Fitting a nanobody to a Photobacterium DUF4426 protein

How can a binder cover a surface that mixes oily and aromatic side chains with polar and charged ones, which are costly to take out of water? That is the problem posed by this site on a DUF4426 domain-containing protein from an unclassified Photobacterium. All structures and binding effects here are computed, not measured.

Target sequence: MKQLLVALIVLCSMSFPVSAEQLKNIGELEVHYSTFPSTFLTPDVAKTYRIQRSRYSALINVTVLDTSAEGKPAVAALVKGTARNLIGNQKDLNFREIREGDAIYYIAELTHANEERFRFNIDVSRQSTNGNIQFEQTYFSE

Starting nanobody: DVQLQESGGGLVQAGGSLRLSCAASGSLDSFAAVGWWRQAPGKEREFVARIFLGVIITLADSVKGRFTISIDSAENTLALQMNRLKPEDTAVYYCFASLGKEYWGQGTQVTVSS

In silico complex, binder last:
């Protein structure tokens, strides 16, 4: 019992960080991505961006920077992807572009059950540069 | 309208540290973005750091590893911890917040002497 409780606490704390933003280089593009609960948004922010706040939904963020230009400015890109759970159900990710000053964010909403694991497959393209991001994330609704 | 007020600026020797704070008349958690910009004499205002959606942190390359941005929700303040300051960091530092509309503070002077 004690070892099981310690293992559960450690697994829970390790399984759902506001994850450190991950980075992948795709040609001249520096692509940053992260995921977090939709409940991190306040009601006002969620309303403004028409995002449903729910313990059963998460957000996926993708940001694309151009390393070939001074200052690595954010650039617009085509961001498309899917999330597939362990039983093979696939959801399309609908990324919306949000601009904040000179920053550009691509945000998708993902509904999930408690302890649902998804494998993500996200394509990023700009002009002649194309690449793919893959990662897994388990979501908790408790 | 939301009001933002910076504090914590001043004169510091190179290699030193300062902590800037920004107090807001409304909840900082109600903005999509909060952050810091700076303007040196004769230069355009430049980006320093931003928190988007409370979790997505971006720092300018020139300050990565030296500056840390955070929100203290209990105190309703946005902070910029500035370490290993250089003369090039000398500027007026502005707090900003936005939710479609942008709000700016009056600025606080940071001067780094050699």
């Amino acid at each position: 019992m004690k070892q099981l409780l310690v293992a559960l606490i450690v697994l829970c704390s390790m399984s759902f960080p506001v994850s450190a933003e991950q980075l992948k280089n795709i040609g001249e593009l520096e692509v940053h991505y992260s995921t977090f609960p939709s409940t991190f948004l306040t009601p006002d922010v969620a309303k403004t961006y028409r995002i449903q706040r729910s313990r059963y939904s998460a957000l996926i963020n993708v940001t694309v920077l151009d390393t070939s230009a001074e200052g690595k400015p954010a650039v617009a890109a085509l961001v498309k992807g899917t999330a597939r759970n362990l039983i093979g159900n696939q959801k399309d990710l609908n990324f919306r572009e949000i601009r904040e000053g000179d920053a550009i964010y691509y945000i998708a909403e993902l509904t999930h059950a408690n302890e649902e694991r998804f494998r993500f497959n996200i394509d990023v393209s700009r002009q002649s540069t194309n690449g793919n991001i893959q990662f897994e994330q388990t979501y908790f609704s408790e | 309208d939301v009001q933002l007020q910076e504090s914590g600026g001043g004169l510091v020797q190179a290699g030193g540290s300062l902590r800037l704070s920004c107090a807001a008349s409304g909840s900082l958690d109600s903005f999509a973005a909060v952050g810091w910009w700076r303007q040196a004499p004769g230069k355009e205002r430049e980006f320093v750091a931003r928190i988007f959606l409370g979790v997505i942190i971006t720092l300018a390359d020139s300050v990565k590893g030296r500056f840390t941005i955070s929100i203290d929700s209990a105190e309703n303040t946005l902070a910029l911890q500035m370490n290993r300051l250089k003369p090039e960091d000398t500027a007026v530092y502005y707090c900003f917040a936005s939710l479609g509309k942008e709000y700016w503070g009056q600025g606080t002077q940071v001067t780094v002497s050699s």

Residues are numbered sequentially along each chain, not by an antibody scheme. Each trial mutates the baseline, meaning the best nanobody so far.

1. G54->N replaces a CDR2 glycine that has no lasting contact with the target. Which label fits the prediction: beneficial, detrimental or neutral? Result: Neutral, so the baseline stays. N54 forms a hydrogen bond to the backbone of target F40, perhaps only repaying the cost of taking its amide out of water.

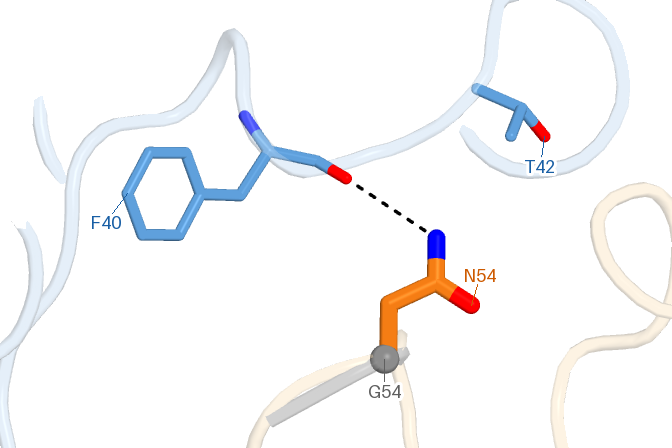
G54->N beside target F40 and T42, with the old residue gray, the new one orange and the target's residues blue. Throughout, dashed lines are the polar contacts of just the one model drawn; the text goes by what most predictions agree on, which may be fewer bonds.

2. D29->E lengthens a CDR1 residue whose backbone hydrogen-bonds to target T42. R50->G removes a CDR2 side chain that makes a salt bridge with target D102 and a hydrogen bond to target Y105. Should we expect a downgrade? Result: Yes, a large predicted downgrade. The nanobody cannot be placed reliably. Losing the arginine's bonds is a plausible cause, but the mutations are not separated.

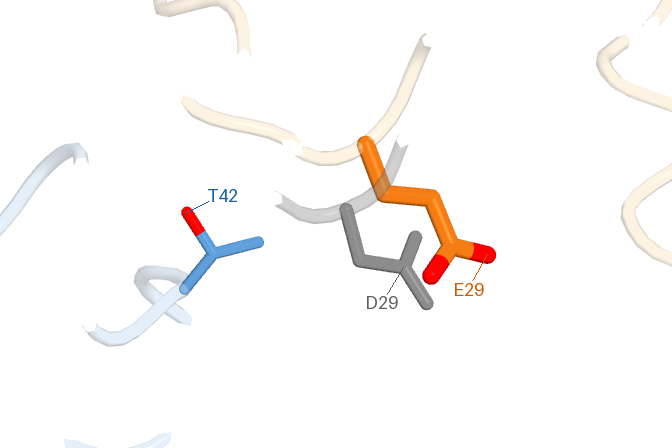
D29->E beside target T42.

3. I56->L moves the branch point of a CDR2 side chain resting against target F36 and N61. Is the variant a weaker or stronger partner? Result: Stronger, by prediction, and it becomes the baseline. L56 keeps both contacts and also reaches target Y105, so leucine's shape probably fits these strands better.

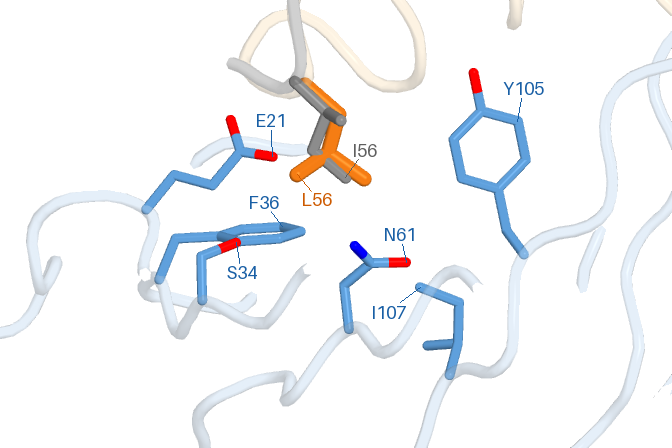
I56->L among target F36, N61, Y105 and their neighbors.

4. L56->F enlarges the leucine lying against target F36, N61 and Y105, while F96->W enlarges a CDR3 residue that grazes target E100. Is the pair beneficial, detrimental or neutral? Result: Predicted to be highly detrimental. F56 trades target Y105 for I107, and W96 presses against target E100, which binder A32 and G100 now also contact. The larger rings may shift the fit, and the added contacts do not compensate.

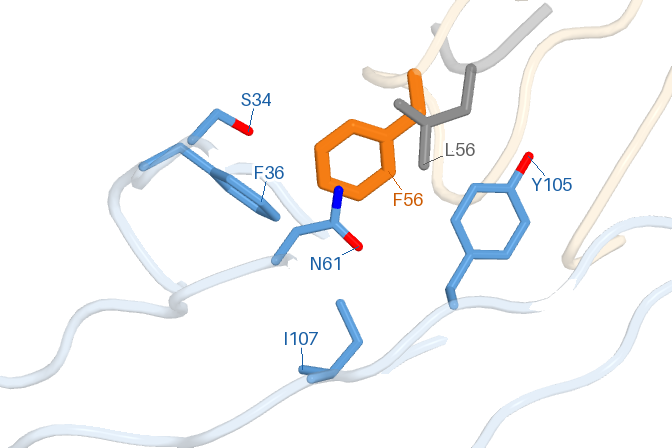
L56->F with target S34, F36, N61, Y105 and I107.

5. L53->R changes a CDR2 leucine touching target L41 and Y49, and F96->R changes the ring at the edge of target E100. Does this count as a downgrade? Result: Yes, a severe computed downgrade, with no dependable binding arrangement. A charge in the leucine's hydrophobic surroundings is probably costly, though R96 may contribute.

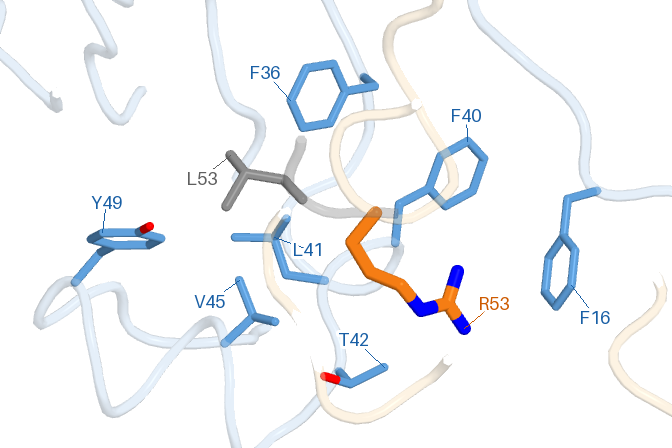
L53->R near target F36, L41, V45 and Y49.

6. S30->I alters a CDR1 serine that skims target T42, D44 and V45. In CDR2, L53->Q replaces the contact with target L41 and Y49, and V55->R the contact with target F36 and F40. Is this partner weaker or stronger? Result: Predicted to be far weaker, and its position on the target is uncertain. Making two oily contacts polar could explain this, although no mutation is isolated.

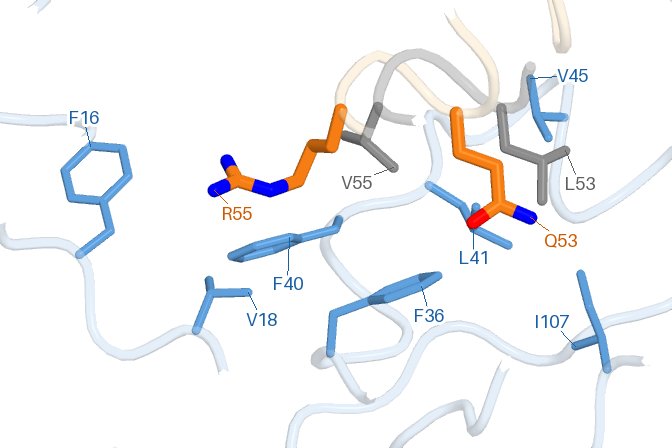
L53->Q and V55->R near target F36, F40, L41 and V45.

7. D29->Q neutralizes the residue whose backbone bonds to target T42, and L53->F puts a ring where leucine meets target L41 and Y49. Which label applies: beneficial, detrimental or neutral? Result: Beneficial in the prediction, and both mutations enter the baseline. Q29 keeps the backbone bond. F53 retains the leucine's partners and adds target F36, V45, I51 and I98, along with I107, while binder L99 gains target V45. The ring seems to fill a hydrophobic pocket between helix and strands, though this trial alone cannot divide the credit.

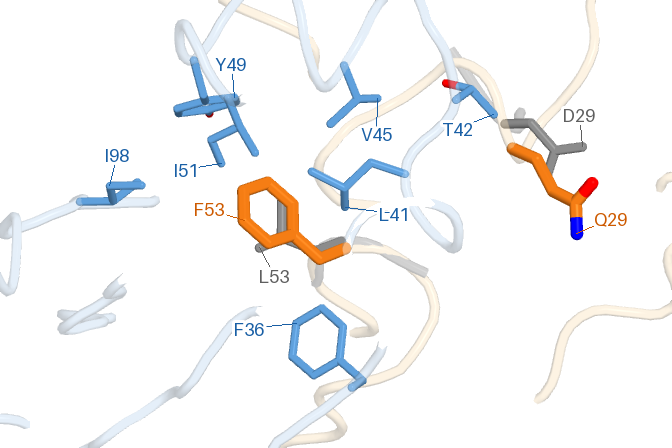
L53->F and D29->Q with target F36, L41, T42, V45, Y49, I51 and I98.

8. Q29->E puts a charge beside target T42, and A32->G removes a CDR1 methyl touching target Y49. F52->Y adds a hydroxyl to the CDR2 ring lying on target I98, E100 and Y105. Is this a downgrade from the baseline? Result: Yes, a large one is predicted, and no trustworthy complex emerges. A crowded hydroxyl, a looser loop or the added charge could each be responsible.

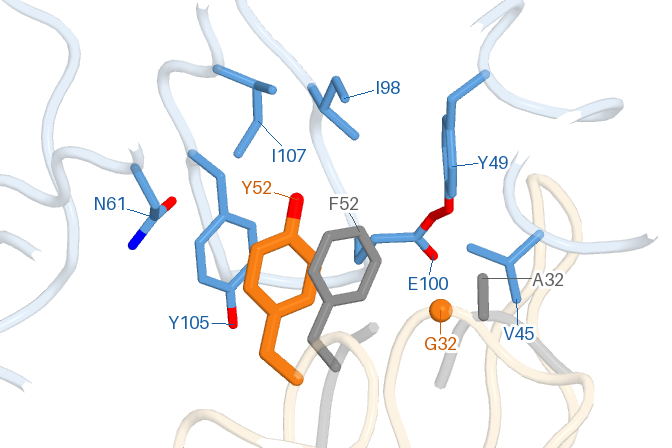
F52->Y and A32->G near target Y49, I98, E100 and Y105.

9. F52->V alone puts a small branched side chain in place of the ring against target I98, E100 and Y105. Is binding expected to be weaker or stronger? Result: Much weaker, the prediction suggests. V52 reaches only target Y105. Elsewhere, contacts with target V45, Y49 and I51 are lost as others form with target E100 and A103. The ring apparently helps seat the neighboring loops as well as itself.

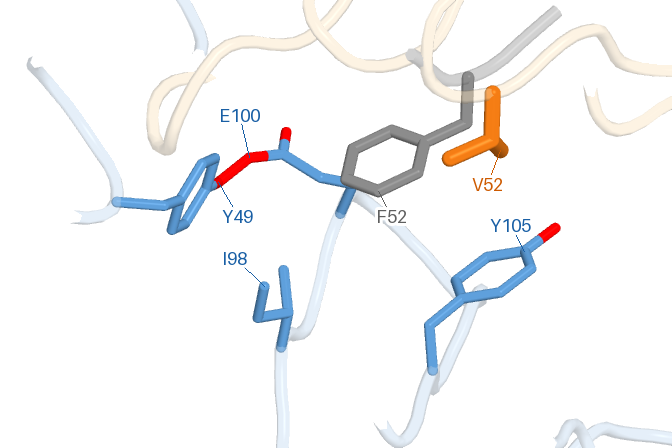
F52->V with target Y49, I98, E100 and Y105.

10. G54->N and, in CDR3, K101->T change residues without persistent target contacts. F96->K changes the ring that grazes target E100. Is the set beneficial, detrimental or neutral? Result: Computed to be beneficial, so all three join the baseline. N54 bonds to the backbone of target F40, and binder F53 gains target L59. K96 only brushes target E100, and T101 makes no regular contact. Lysine may suit the nearby acid, but the contacts do not settle the cause, and G54->N alone is neutral in trial 1.

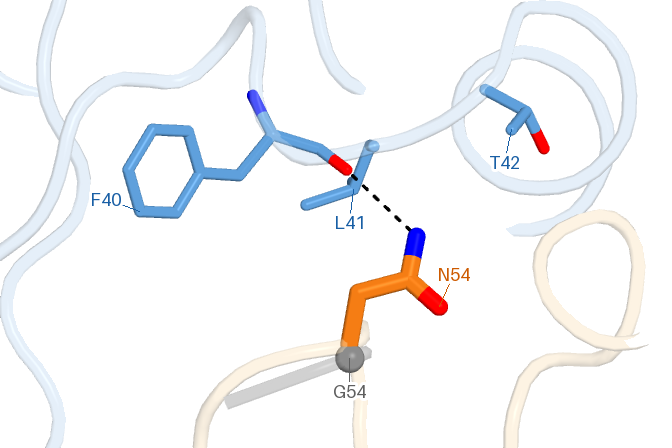
G54->N with target F40, L41 and T42.

11. R50->Y replaces an arginine now only skimming target E100, A103 and Y105. L56->V shortens the leucine on target F36, N61 and Y105, and L99->E charges the CDR3 residue against target V45 and T48. Should this be considered a downgrade? Result: Yes, a steep predicted downgrade, with no reliable placement. An acid against the largely nonpolar helix patch and a shorter reach at binder position 56 are both plausible causes, and Y50 is not ruled out.

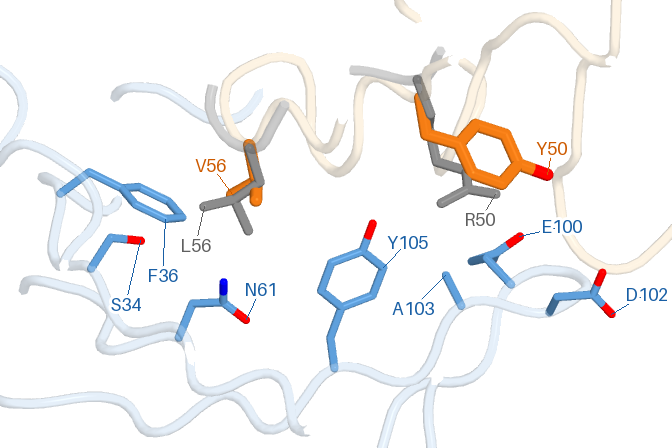
L56->V and R50->Y near target F36, N61, D102 and Y105.

12. A33->L enlarges a CDR1 residue touching target E100, and S98->T adds a methyl to the CDR3 serine hydrogen-bonded to that same glutamate. Is the variant a weaker or stronger partner? Result: Weaker, as modelled. L33 still meets target E100, but T98 loses the hydrogen bond. Extra nonpolar bulk may leave the carboxylate short of polar partners.

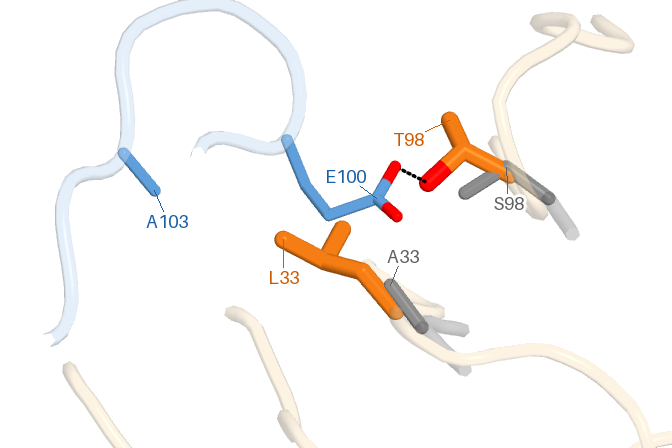
A33->L and S98->T with target E100 and A103.

13. A33->N makes the alanine beside target E100 polar, and T58->F enlarges a CDR2 residue in faint contact with target Y105. Choose a label: beneficial, detrimental or neutral? Result: Strongly detrimental in the prediction. N33 hydrogen-bonds to target Y105, and F58 lies against target H32, T63 and Y105. However, binder F52 loses target E100, binder F53 loses target I98, and binder N54 loses its hydrogen bond. The new contacts seem to pull CDR2 out of position.

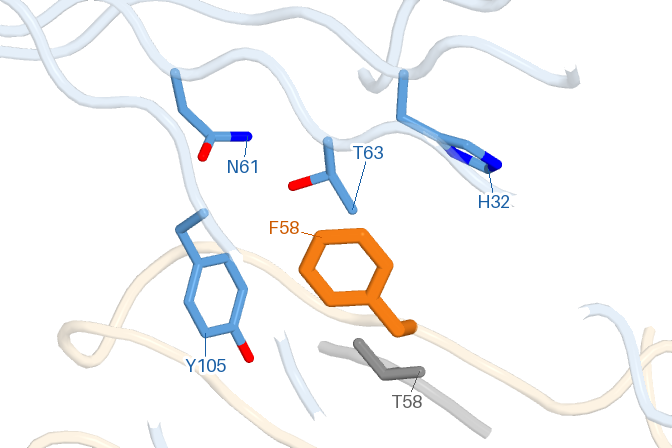
T58->F with target H32, N61, T63 and Y105.

14. F31->W enlarges a CDR1 ring that brushes target V45. F52->L replaces the ring on target I98, E100 and Y105, and F53->P replaces the one in the hydrophobic pocket. Is a downgrade expected? Result: Yes, a large computed downgrade, with no convincing bound arrangement. Two well-packed rings go at once and proline may distort CDR2, but the individual effects are unknown.

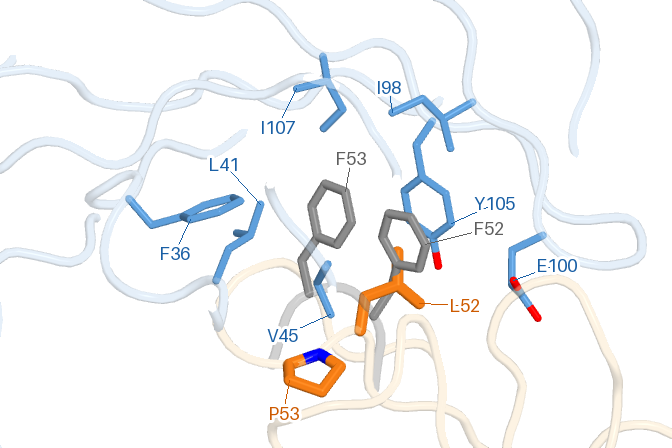
F53->P and F52->L, laid onto the baseline's pose, near target F36, L41, I98 and Y105.

15. Q29->D restores the starting residue where the binder's backbone bonds to target T42. Is this partner weaker or stronger? Result: Neither, by prediction, so the baseline keeps Q29. The bond persists, as suits one made by the backbone, and binder E102 comes near the like-charged target E100. This suggests that L53->F supplies the gain in trial 7.

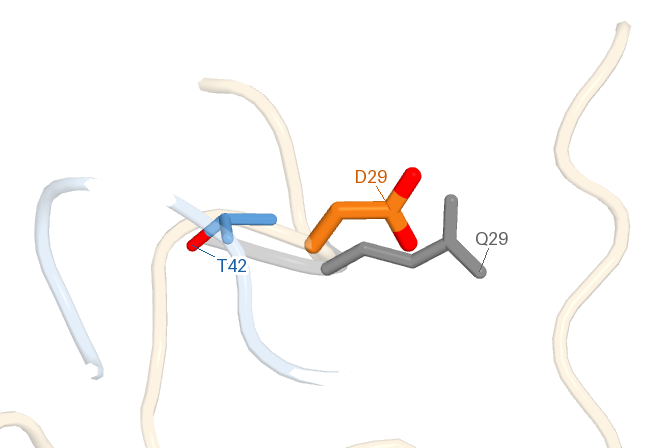
Q29->D beside target T42.

16. A32->P puts a rigid residue where alanine touches target Y49. Is it beneficial, detrimental or neutral? Result: Predicted to be detrimental. P32 touches target V45 as well as Y49, but binder L99 loses target V45 and binder N54 loses its bond to target F40. Proline probably makes its new contact at the expense of the other loops.

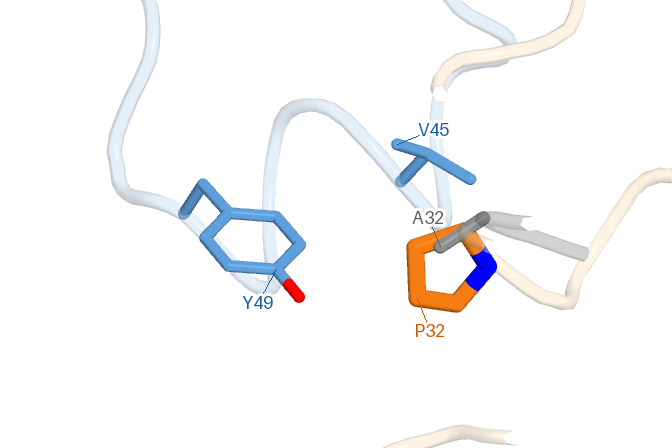
A32->P with target V45 and Y49.

17. F52->V shrinks the residue on target I98, E100 and Y105. V55->S makes the contact with target F36 and F40 polar, and L56->M unbranches the one with target F36, N61 and Y105. Should we call this a downgrade? Result: Yes, a major predicted downgrade. V52 keeps only target Y105, S55 retains both neighbors, and M56 merely grazes target S34 and N61. The backbone bond to target T42 also goes. Given trial 9, F52->V could account for the drop by itself.

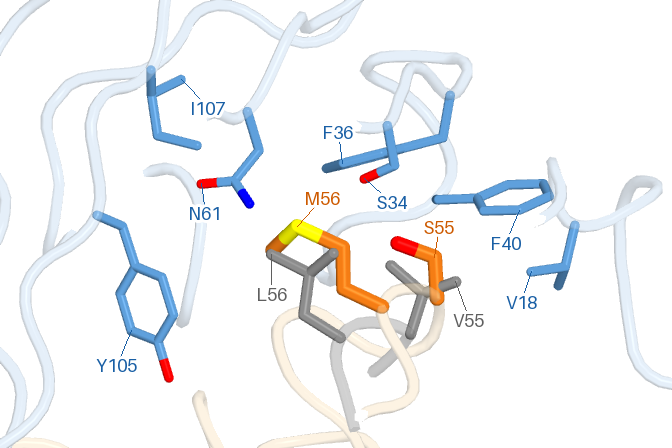
L56->M and V55->S near target S34, F36, F40, N61 and Y105.

18. R50->K swaps the basic residue skimming target E100, A103 and Y105, and L56->Q puts an amide where leucine meets target F36, N61 and Y105. Is the variant a weaker or stronger partner? Result: Far weaker, as computed. K50 hydrogen-bonds to target Y105, while Q56 touches target E21 and bonds to target S34 and N61. Yet the leucine's aromatic contacts vanish, binder A33 and F52 lose target E100, and the bond to target T42 breaks. The new hydrogen bonds apparently cannot repay the lost packing.

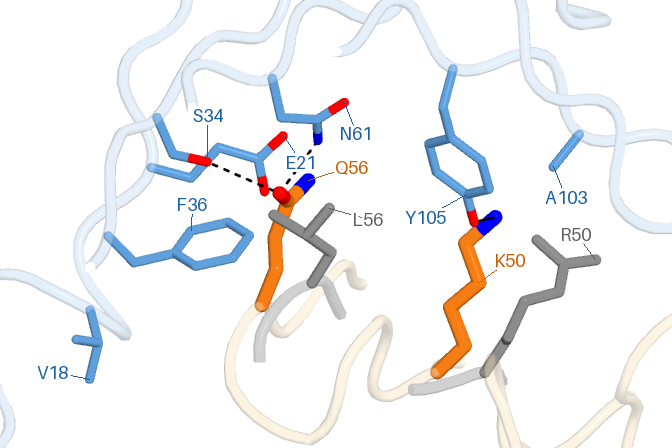
L56->Q and R50->K near target E21, S34, F36, N61 and Y105.

The best design is the baseline set in trial 10, predicted to be far better than the start and modelled with a confident interface. It carries D29->Q, L53->F, G54->N, I56->L, F96->K and K101->T.

Final nanobody: DVQLQESGGGLVQAGGSLRLSCAASGSLQSFAAVGWWRQAPGKEREFVARIFFNVLITLADSVKGRFTISIDSAENTLALQMNRLKPEDTAVYYCKASLGTEYWGQGTQVTVSS

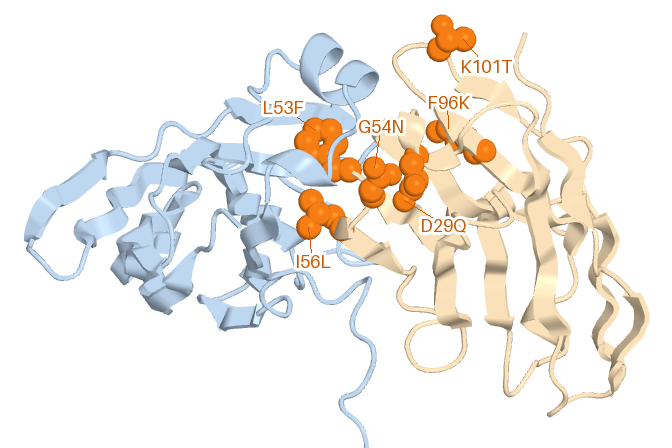
The final complex, with the target pale blue, the nanobody pale orange and side chains that differ from the start as orange spheres.

The predictions favor an interface carried by a hydrophobic CDR2. Binder F53 fills the pocket lined by target F36, L41, V45, Y49, I51, L59, I98 and I107, and binder F52 lays a ring across target I98, E100 and Y105. Leucine fares best at binder position 56, against target F36, N61 and Y105. Nonpolar binder V55 and L99 cover target F36 and F40, and V45 and T48, respectively.

Around this core, the favored binder keeps alanine at 32 and 33 and a serine at 98 to bond with target E100. Binder position 29 accepts glutamine or aspartate, while its N54, K96 and T101 show a benefit only as a group. The predictions disfavor valine at binder position 52 and proline at 32. On the less certain evidence of combined mutations, they also disfavor polar or charged replacements for the oily contacts, removing the side chain at 50, and added bulk at 33, 56 or 58. New contacts are not expected to help when they unseat the existing packing.